# Minibinder design review: a MoaD/ThiS family protein

The target is a MoaD/ThiS family protein from Candidatus Bathyarchaeota archaeon.

Target sequence: MELSSGSLSGDPMPIRVRVLLLGTFREASGRGEVELRLSTPKATVADVVGELVRAMGERLRRELIDPLSGTPLPTALILLNGVEINNLEGLETEILDGDTLTLLPVVHGG

Starting binder: PPSEEDLSEEEFKKFDDVLVQGILFYLKQRRESPKGEGPSREELREFIKEQIKKVGLEEEYVDLALKIVEEIINQ

Structure prediction before any mutation:
Amino acid sequence: MELSSGSLSGDPMPIRVRVLLLGTFREASGRGEVELRLSTPKATVADVVGELVRAMGERLRRELIDPLSGTPLPTALILLNGVEINNLEGLETEILDGDTLTLLPVVHGG
Amino acid sequence: PPSEEDLSEEEFKKFDDVLVQGILFYLKQRRESPKGEGPSREELREFIKEQIKKVGLEEEYVDLALKIVEEIINQ
């Protein structure tokens, strides 16, 4: 009997994340800001970076993702709501709906 | 008021570098502070003014850069 919906109340809302891109990341993507939506009950910083690269294209991927490690850690300082992820759980830090993630290029030798 | 659209391609890259340096300055001060406090707004502004001058942009861009840095840090 196809009585009630197969769609129960409580279908997860997407996690929406505001991503800010600075310096060479802004140049490579052509944008300083993008909103991403992740259709998952839980997301990490790593998930957001993966979706960002998928959404924004090859130029950003080449600037952001270190080809040796496959991660943004060697090339980017990453802030979650103004807090460095090194002070949290790194790439495994949980992302909540409405969070802002900021990516800055790393400059060595200051 | 000045806008990013007024900047040449080369000036735009310098402006972005100022933003990056301003954020790094803020984070360093916060990291080094015993109470986890960043610089005051005026200290941040003076640092940004120095960066603007060093890269050769007009001083009128100082407050635009300050606004953007503050928006990023004060999430």

All structures and outcomes here are computed predictions, not measurements, and real binding may differ.

## R31K/I73V

Binder R31, in helix 1, forms a salt bridge with target E84, and I73, in helix 3, grazes target G82. With R31K/I73V installed, the design is predicted to be a superior binder, and it becomes the current lead.

K31 has no stable partner, V73 still grazes target G82, and binder I72 loses contact with target L22. These contacts do not explain the gain.

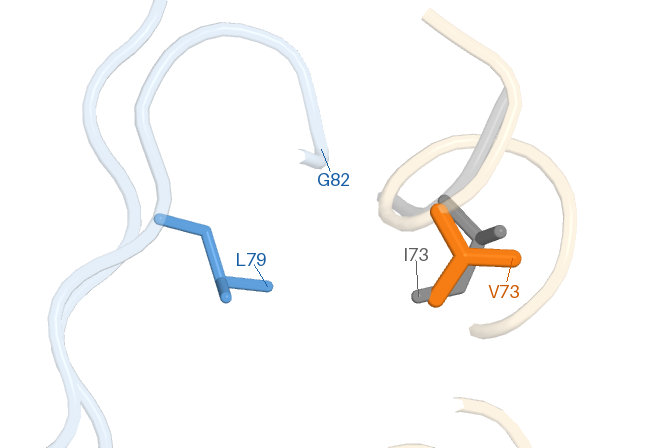
I73V near target L79 and G82, with the old side chain gray, the new one orange and target residues blue. These views use one predicted model apiece and draw its polar contacts as dashes; the discussion ignores those that don't recur across predictions.

## E4D/D16N

Binder E4, in a loop, brushes target R26, while D16, in helix 1, forms a salt bridge with it. The predicted effect of E4D/D16N is that binding gets much weaker.

D4 has no lasting contact. N16 rests against target L22 and R26 and hydrogen-bonds to the target G23 backbone, but the salt bridge is gone and binder L19 leaves target L22. Losing the charge beside the arginine is a plausible cause, though neither mutation is isolated.

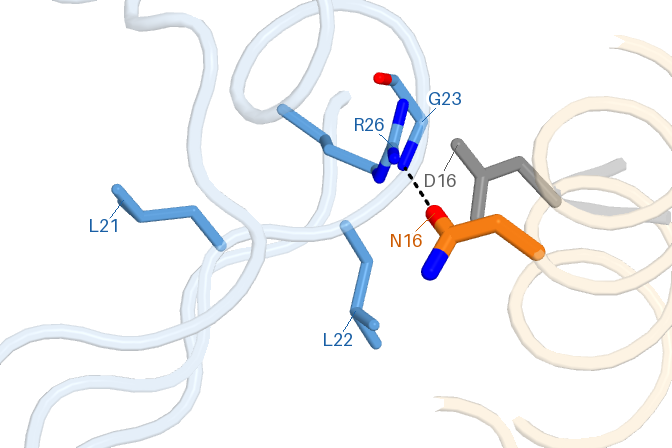
D16N beside target L22, G23 and R26.

## D16H/L27H

Binder D16 pairs with target R26, and L27, further along helix 1, lies against target L77, L79 and E84. Modelled binding after D16H/L27H is far weaker.

The mutant cannot be placed reliably, so its contacts are unknown. Histidine probably replaces neither the aspartate's negative charge nor the leucine's nonpolar surface.

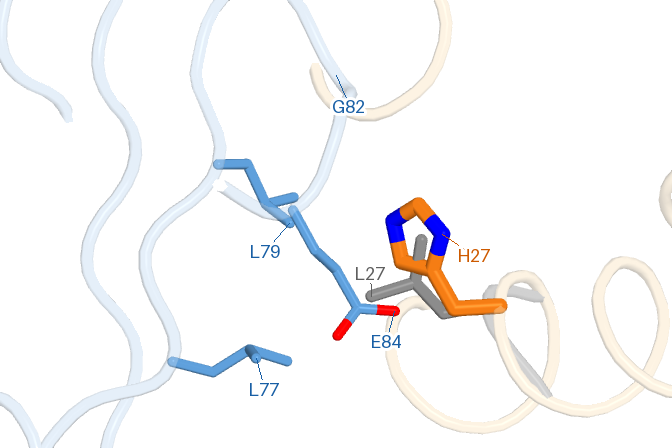
L27H overlaid on the current lead's pose, near target L77, L79 and E84.

## F12A/I23T/L27M

Along binder helix 1, F12 leans on target R26, I23 on target L104, and L27 on target L77, L79 and E84. With F12A/I23T/L27M installed, the design is expected to be a far inferior binder.

T23 and M27 keep the same partners, while A12 hardly reaches target R26. Binder V20 replaces L19 against target L22, and binder I72 loses target L20. Reduced hydrophobic bulk at positions 12 and 23 may loosen the fit.

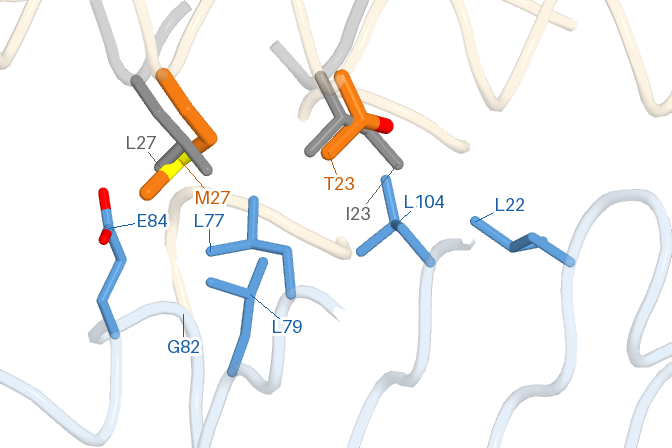
L27M and I23T facing target L77, L79, E84 and L104.

## F12H/Q21K/I72L

Binder F12 contacts target R26, Q21 in helix 1 skims target V107, and I72 in helix 3 sits on target L20 and T102. The computed effect of F12H/Q21K/I72L is that binding gets much weaker.

H12 stays on target R26, K21 finds no regular partner, and L72 keeps only target T102. Binder L19 also loses target L22. Leucine's different branching may fit the target strands less well, although the other mutations could contribute.

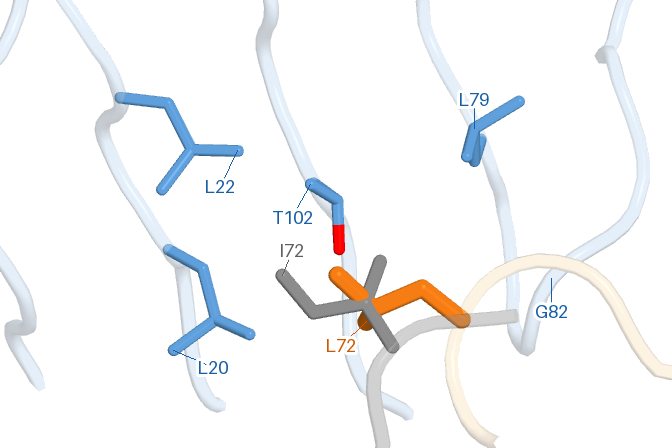
I72L near target L20, L22 and T102.

## D16K/L27V/V73S

Binder D16 pairs with target R26, L27 covers target L77, L79 and E84, and V73 grazes target G82. Predicted binding after D16K/L27V/V73S is far weaker.

No dependable pose emerges. Repulsion between the new lysine and target R26 is a reasonable suspect, but this mutant cannot separate the three changes.

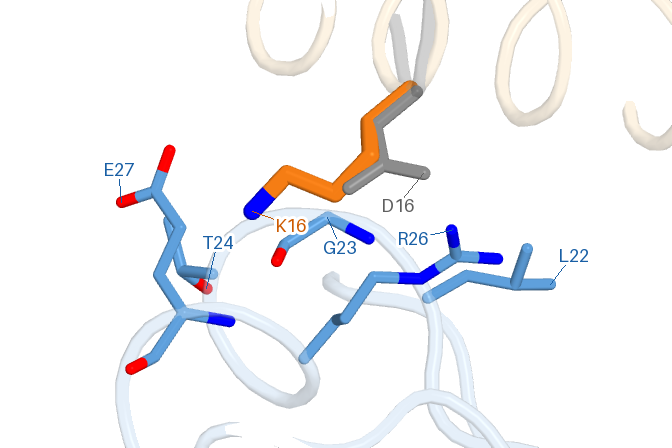
D16K overlaid on the current lead's pose, near target G23, R26 and E27.

## D16E/L19H/V73Q

Binder D16 bridges to target R26, L19 in helix 1 meets target L22, and V73 lightly touches target G82. With D16E/L19H/V73Q installed, the design is predicted to be a much poorer binder.

Its placement is uncertain. Glutamate preserves the charge, so the trouble may be its extra length, a polar histidine against target L22, or the glutamine at position 73.

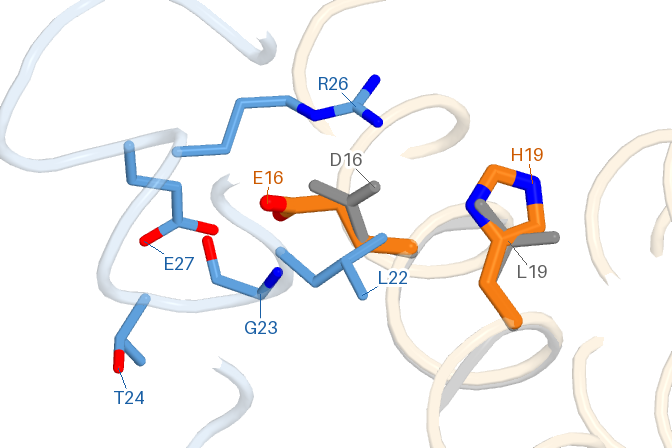
D16E and L19H overlaid on the current lead's pose, near target L22, G23 and R26.

## D16E/V20Q/I72F

Binder D16 pairs with target R26, V20 in helix 1 brushes target L22, G23 and L104, and I72 rests on target L20 and T102. The expected effect of D16E/V20Q/I72F is that binding gets far weaker.

The pose is too uncertain to assign contacts. All three side chains grow, which may crowd the interface.

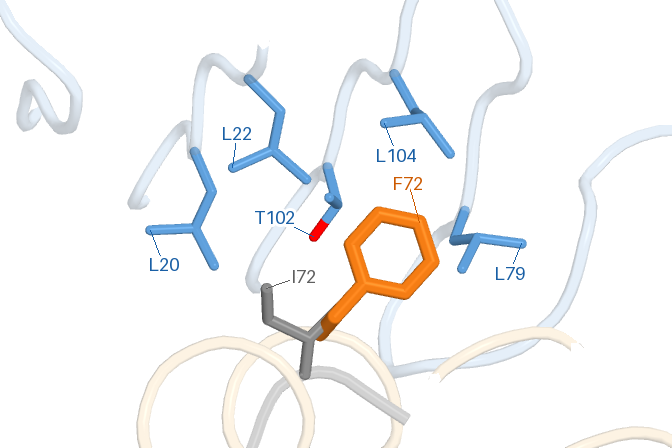
I72F with target L20, L22, T102 and L104.

## D16T

Binder D16, the salt-bridge partner of target R26, changes alone. Modelled binding after D16T is much weaker.

T16 lies against target L22 without bridging to the arginine, and binder V20 takes over from L19 on that leucine. This single mutation shows that position 16 matters in itself, probably because threonine lacks aspartate's charge and shape.

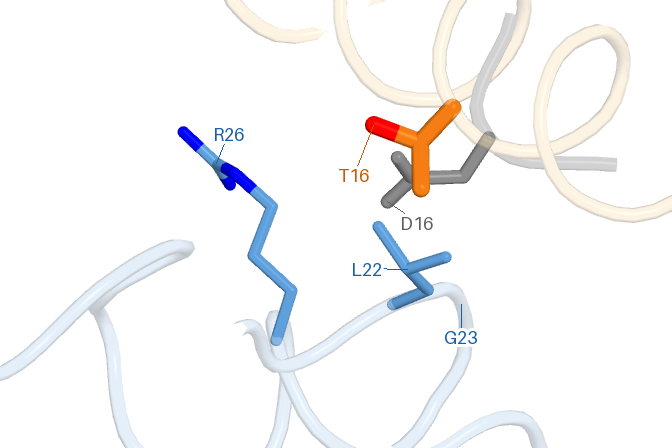
D16T beside target L22, G23 and R26.

## L27I/R30K

Binder L27 contacts target L77, L79 and E84, and R30, also in helix 1, hydrogen-bonds to the target G82 backbone. With L27I/R30K installed, the design is predicted to be a roughly equivalent binder, so the current lead stays.

I27 keeps target L79 and E84 but loses L77, K30 makes no persistent contact, and binder V20 settles onto target L22. The backbone hydrogen bond appears dispensable, unless the new packing offsets its loss.

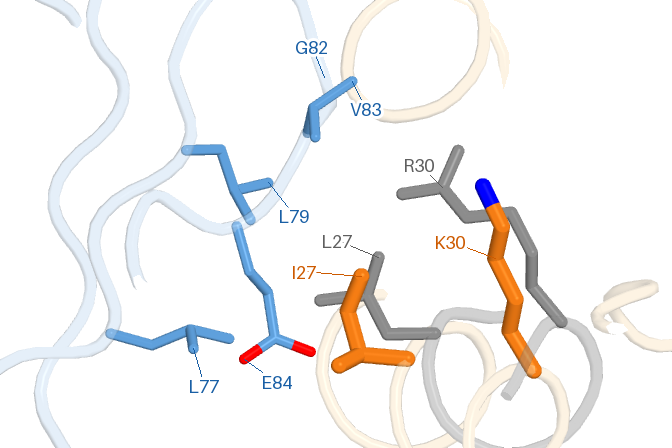
L27I and R30K near target L77, L79, G82 and E84.

## F12V/Q21R/L24F

In binder helix 1, F12 leans on target R26, Q21 skims target V107, and L24 meets target L104. The computed effect of F12V/Q21R/L24F is that binding gets neither clearly stronger nor weaker, and the mutations are not kept.

V12 still contacts target R26, R21 has no stable partner, and F24 spreads over target L77, L104 and V107. Position 12 seems not to need a ring, and the wider contact at 24 brings no net gain in this combination.

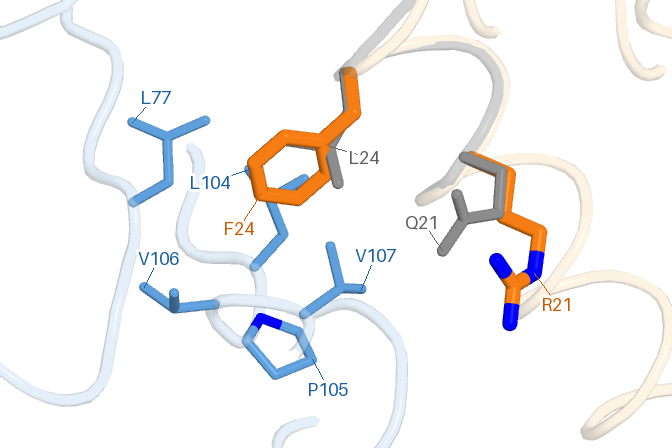
L24F and Q21R near target L77, L104 and V107.

## D16W/V20R/V73L

Binder D16 pairs with target R26, V20 brushes target L22, G23 and L104, and V73 grazes target G82. Expected binding after D16W/V20R/V73L is far weaker.

No trustworthy arrangement is found. Tryptophan swaps charge for bulk, and arginine brings a long charged chain toward the target's leucines; either could keep helix 1 from seating.

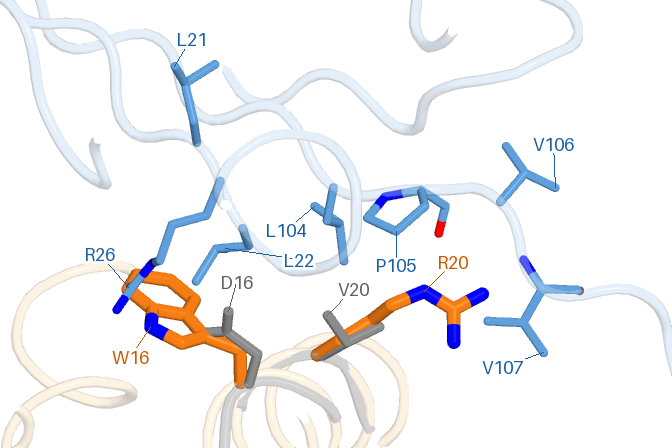
D16W and V20R overlaid on the current lead's pose, near target L22, R26 and L104.

## K13M/V20E

Binder K13, in helix 1, just reaches target E27, and V20 lightly touches target L22, G23 and L104. With K13M/V20E installed, the design is predicted to be an inferior binder.

M13 remains at the fringe of target E27, while E20 hydrogen-bonds to the target G23 backbone. That bond may not repay the cost of stripping water from a carboxylate among leucines, though K13M could share responsibility.

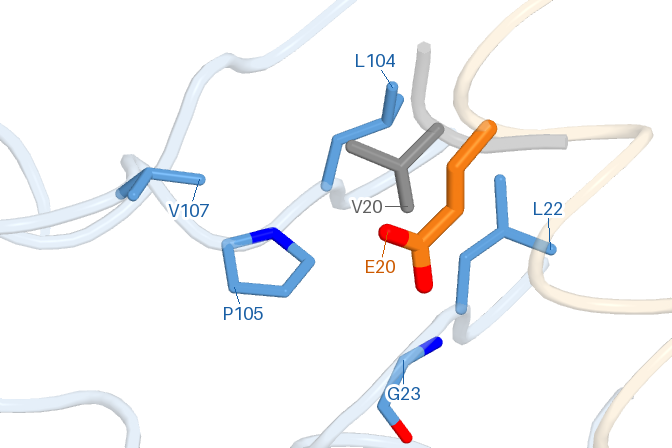
V20E beside target L22, G23 and L104.

## L27V

Binder L27, which lies across target L77, L79 and E84, changes alone. The modelled effect of L27V is that binding gets stronger, and this mutant becomes the current lead.

V27 contacts target L77 and E84, and binder V20 now presses against target L22. A shorter nonpolar side chain may let helix 1 sit more snugly. The result also suggests that D16K/L27V/V73S suffers from its other mutations.

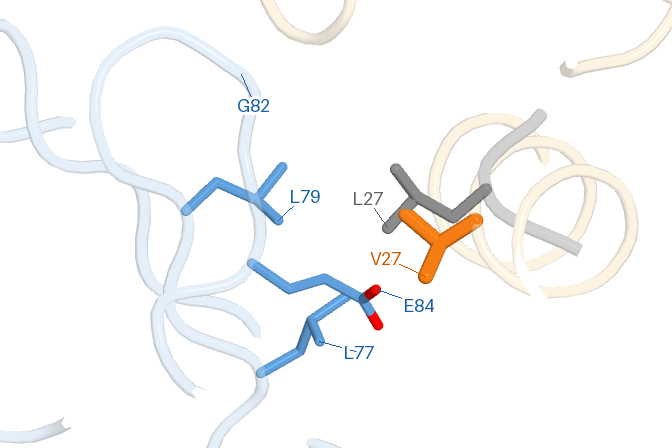
L27V facing target L77, L79 and E84.

## L24D/K31R/E43K

Binder L24 rests on target L104, while K31 in helix 1 and E43 in helix 2 have no regular target partner. Predicted binding after L24D/K31R/E43K is stronger, and all three mutations enter the current lead.

D24 lies against target V107, the restored R31 runs alongside target E84 and forms a salt bridge with it, and K43 remains unengaged. The bridge is an appealing explanation, but it is not isolated, and R31K/I73V is favored despite losing it.

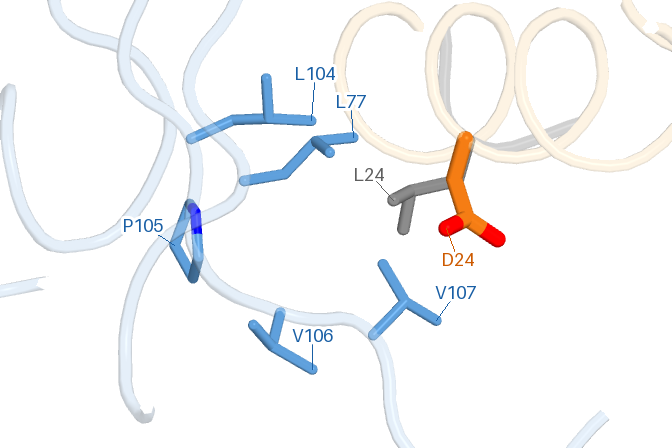
L24D near target L77, L104 and V107.

## D16I/Q75I

In the current lead, binder D16 nestles against target L22 and R26 and hydrogen-bonds to the target G23 backbone. The binder's terminal Q75 contacts target N81 and T100. With D16I/Q75I installed, the design is expected to be a far inferior binder.

I16 only grazes target G23 and R26, I75 disengages, and binder L19 loses target L22. Isoleucine's side chain cannot hydrogen-bond, which probably suits these partly polar sites poorly.

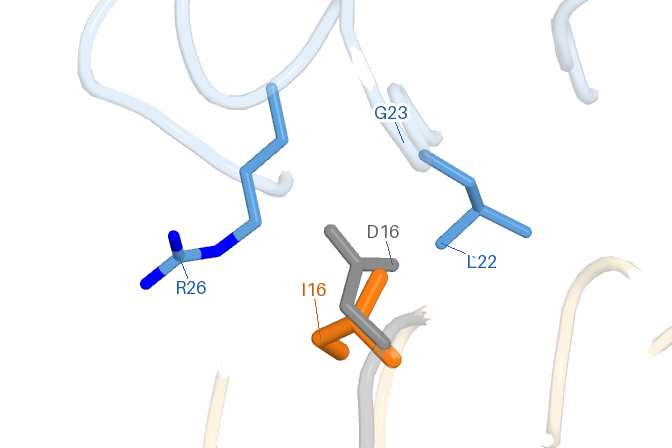
D16I beside target L22, G23 and R26.

## Q21M/V27G/R31A

Binder Q21 skims target V107, V27 now meets target L77, L79 and E84, and R31 bridges to target E84. The predicted effect of Q21M/V27G/R31A is that binding gets much weaker.

None of the new residues holds a target contact. Other mutants tolerate losing the contacts at 21 and 31, so suspicion falls on glycine, which uncovers the target's leucines and tends to destabilize helices.

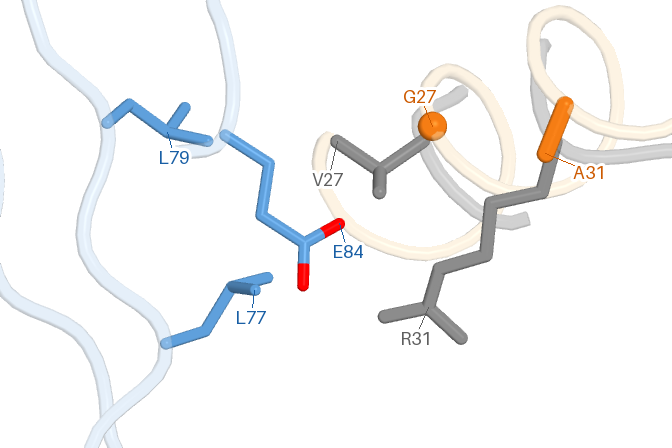
V27G and R31A facing target L77, L79 and E84.

## R30Y

Binder R30 donates a hydrogen bond to the target G82 backbone. Computed binding after R30Y is about the same, and the current lead keeps arginine.

Y30 only brushes target N87, and binder V27 and R31 lose their close packing with target E84. As with L27I/R30K, the backbone bond seems to contribute little.

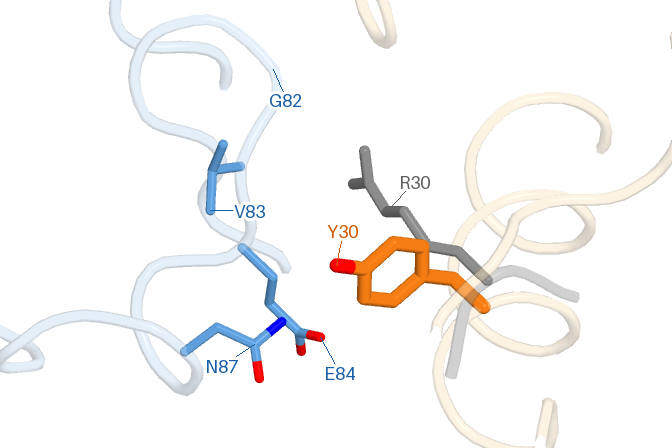
R30Y near target G82, E84 and N87.

## I72A

Binder I72 sits on target strand residues L20 and T102. With I72A installed, the design is predicted to be an inferior binder, and the mutation is dropped.

A72 loses both partners and merely grazes target L79 and G82. A methyl group is probably too short to anchor helix 3 on these strands.

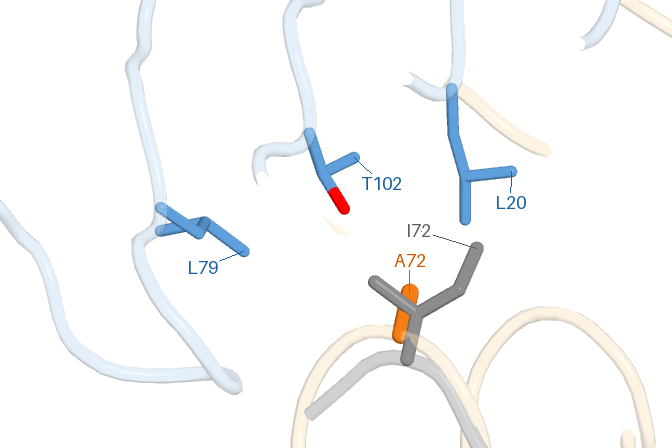
I72A near target L20, L79 and T102.

## The design with L24D/L27V/E43K/I73V

The best design is the lead produced by L24D/K31R/E43K. It is predicted to bind far better than the starting binder, through a confidently modelled interface. Position 31 is arginine again, leaving L24D/L27V/E43K/I73V as the net change.

Final binder: PPSEEDLSEEEFKKFDDVLVQGIDFYVKQRRESPKGEGPSREKLREFIKEQIKKVGLEEEYVDLALKIVEEIVNQ

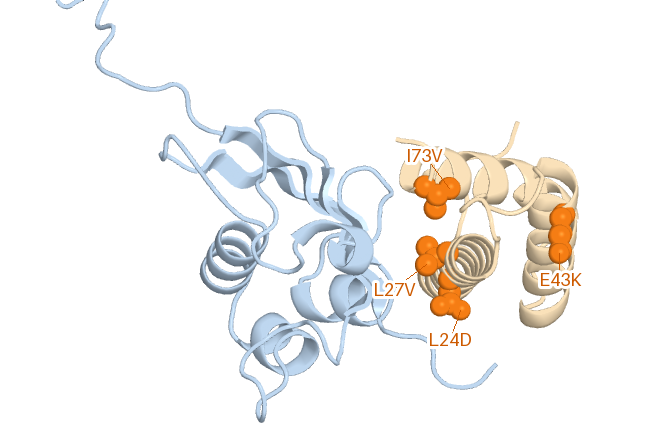
The whole final complex, with the target pale blue, the binder pale orange and the side chains changed by L24D/L27V/E43K/I73V as orange spheres.

## What the target wants from a binder

The predictions favor aspartate at binder position 16, beside target L22, G23 and R26. Every mutant replacing it fares far worse, although only D16T isolates the position. Charge and compact size probably both matter: asparagine makes the same contacts as the final aspartate, and glutamate keeps its charge, yet mutants carrying either fall well behind.

They also favor a nonpolar stripe on helix 1, with binder L19, V20 and I23 covering target L22, L104 and P105, and valine at 27 facing target L77, L79 and E84. On helix 3, isoleucine is preferred at 72, against target L20 and T102. Binder F12 on target R26, R31 on target E84, and Q75 on target N81 and T100 line the edges.

Positions 12, 21, 24 and 30 appear more flexible: valine is tolerated at 12, arginine at 21, phenylalanine or aspartate at 24, and lysine or tyrosine at 30. The predictions argue most directly against replacing D16 or trimming I72. Combined mutants also caution against polar or charged residues at 19, 20 and 23, glycine or histidine at 27, alanine or histidine at 12, and leucine or phenylalanine at 72.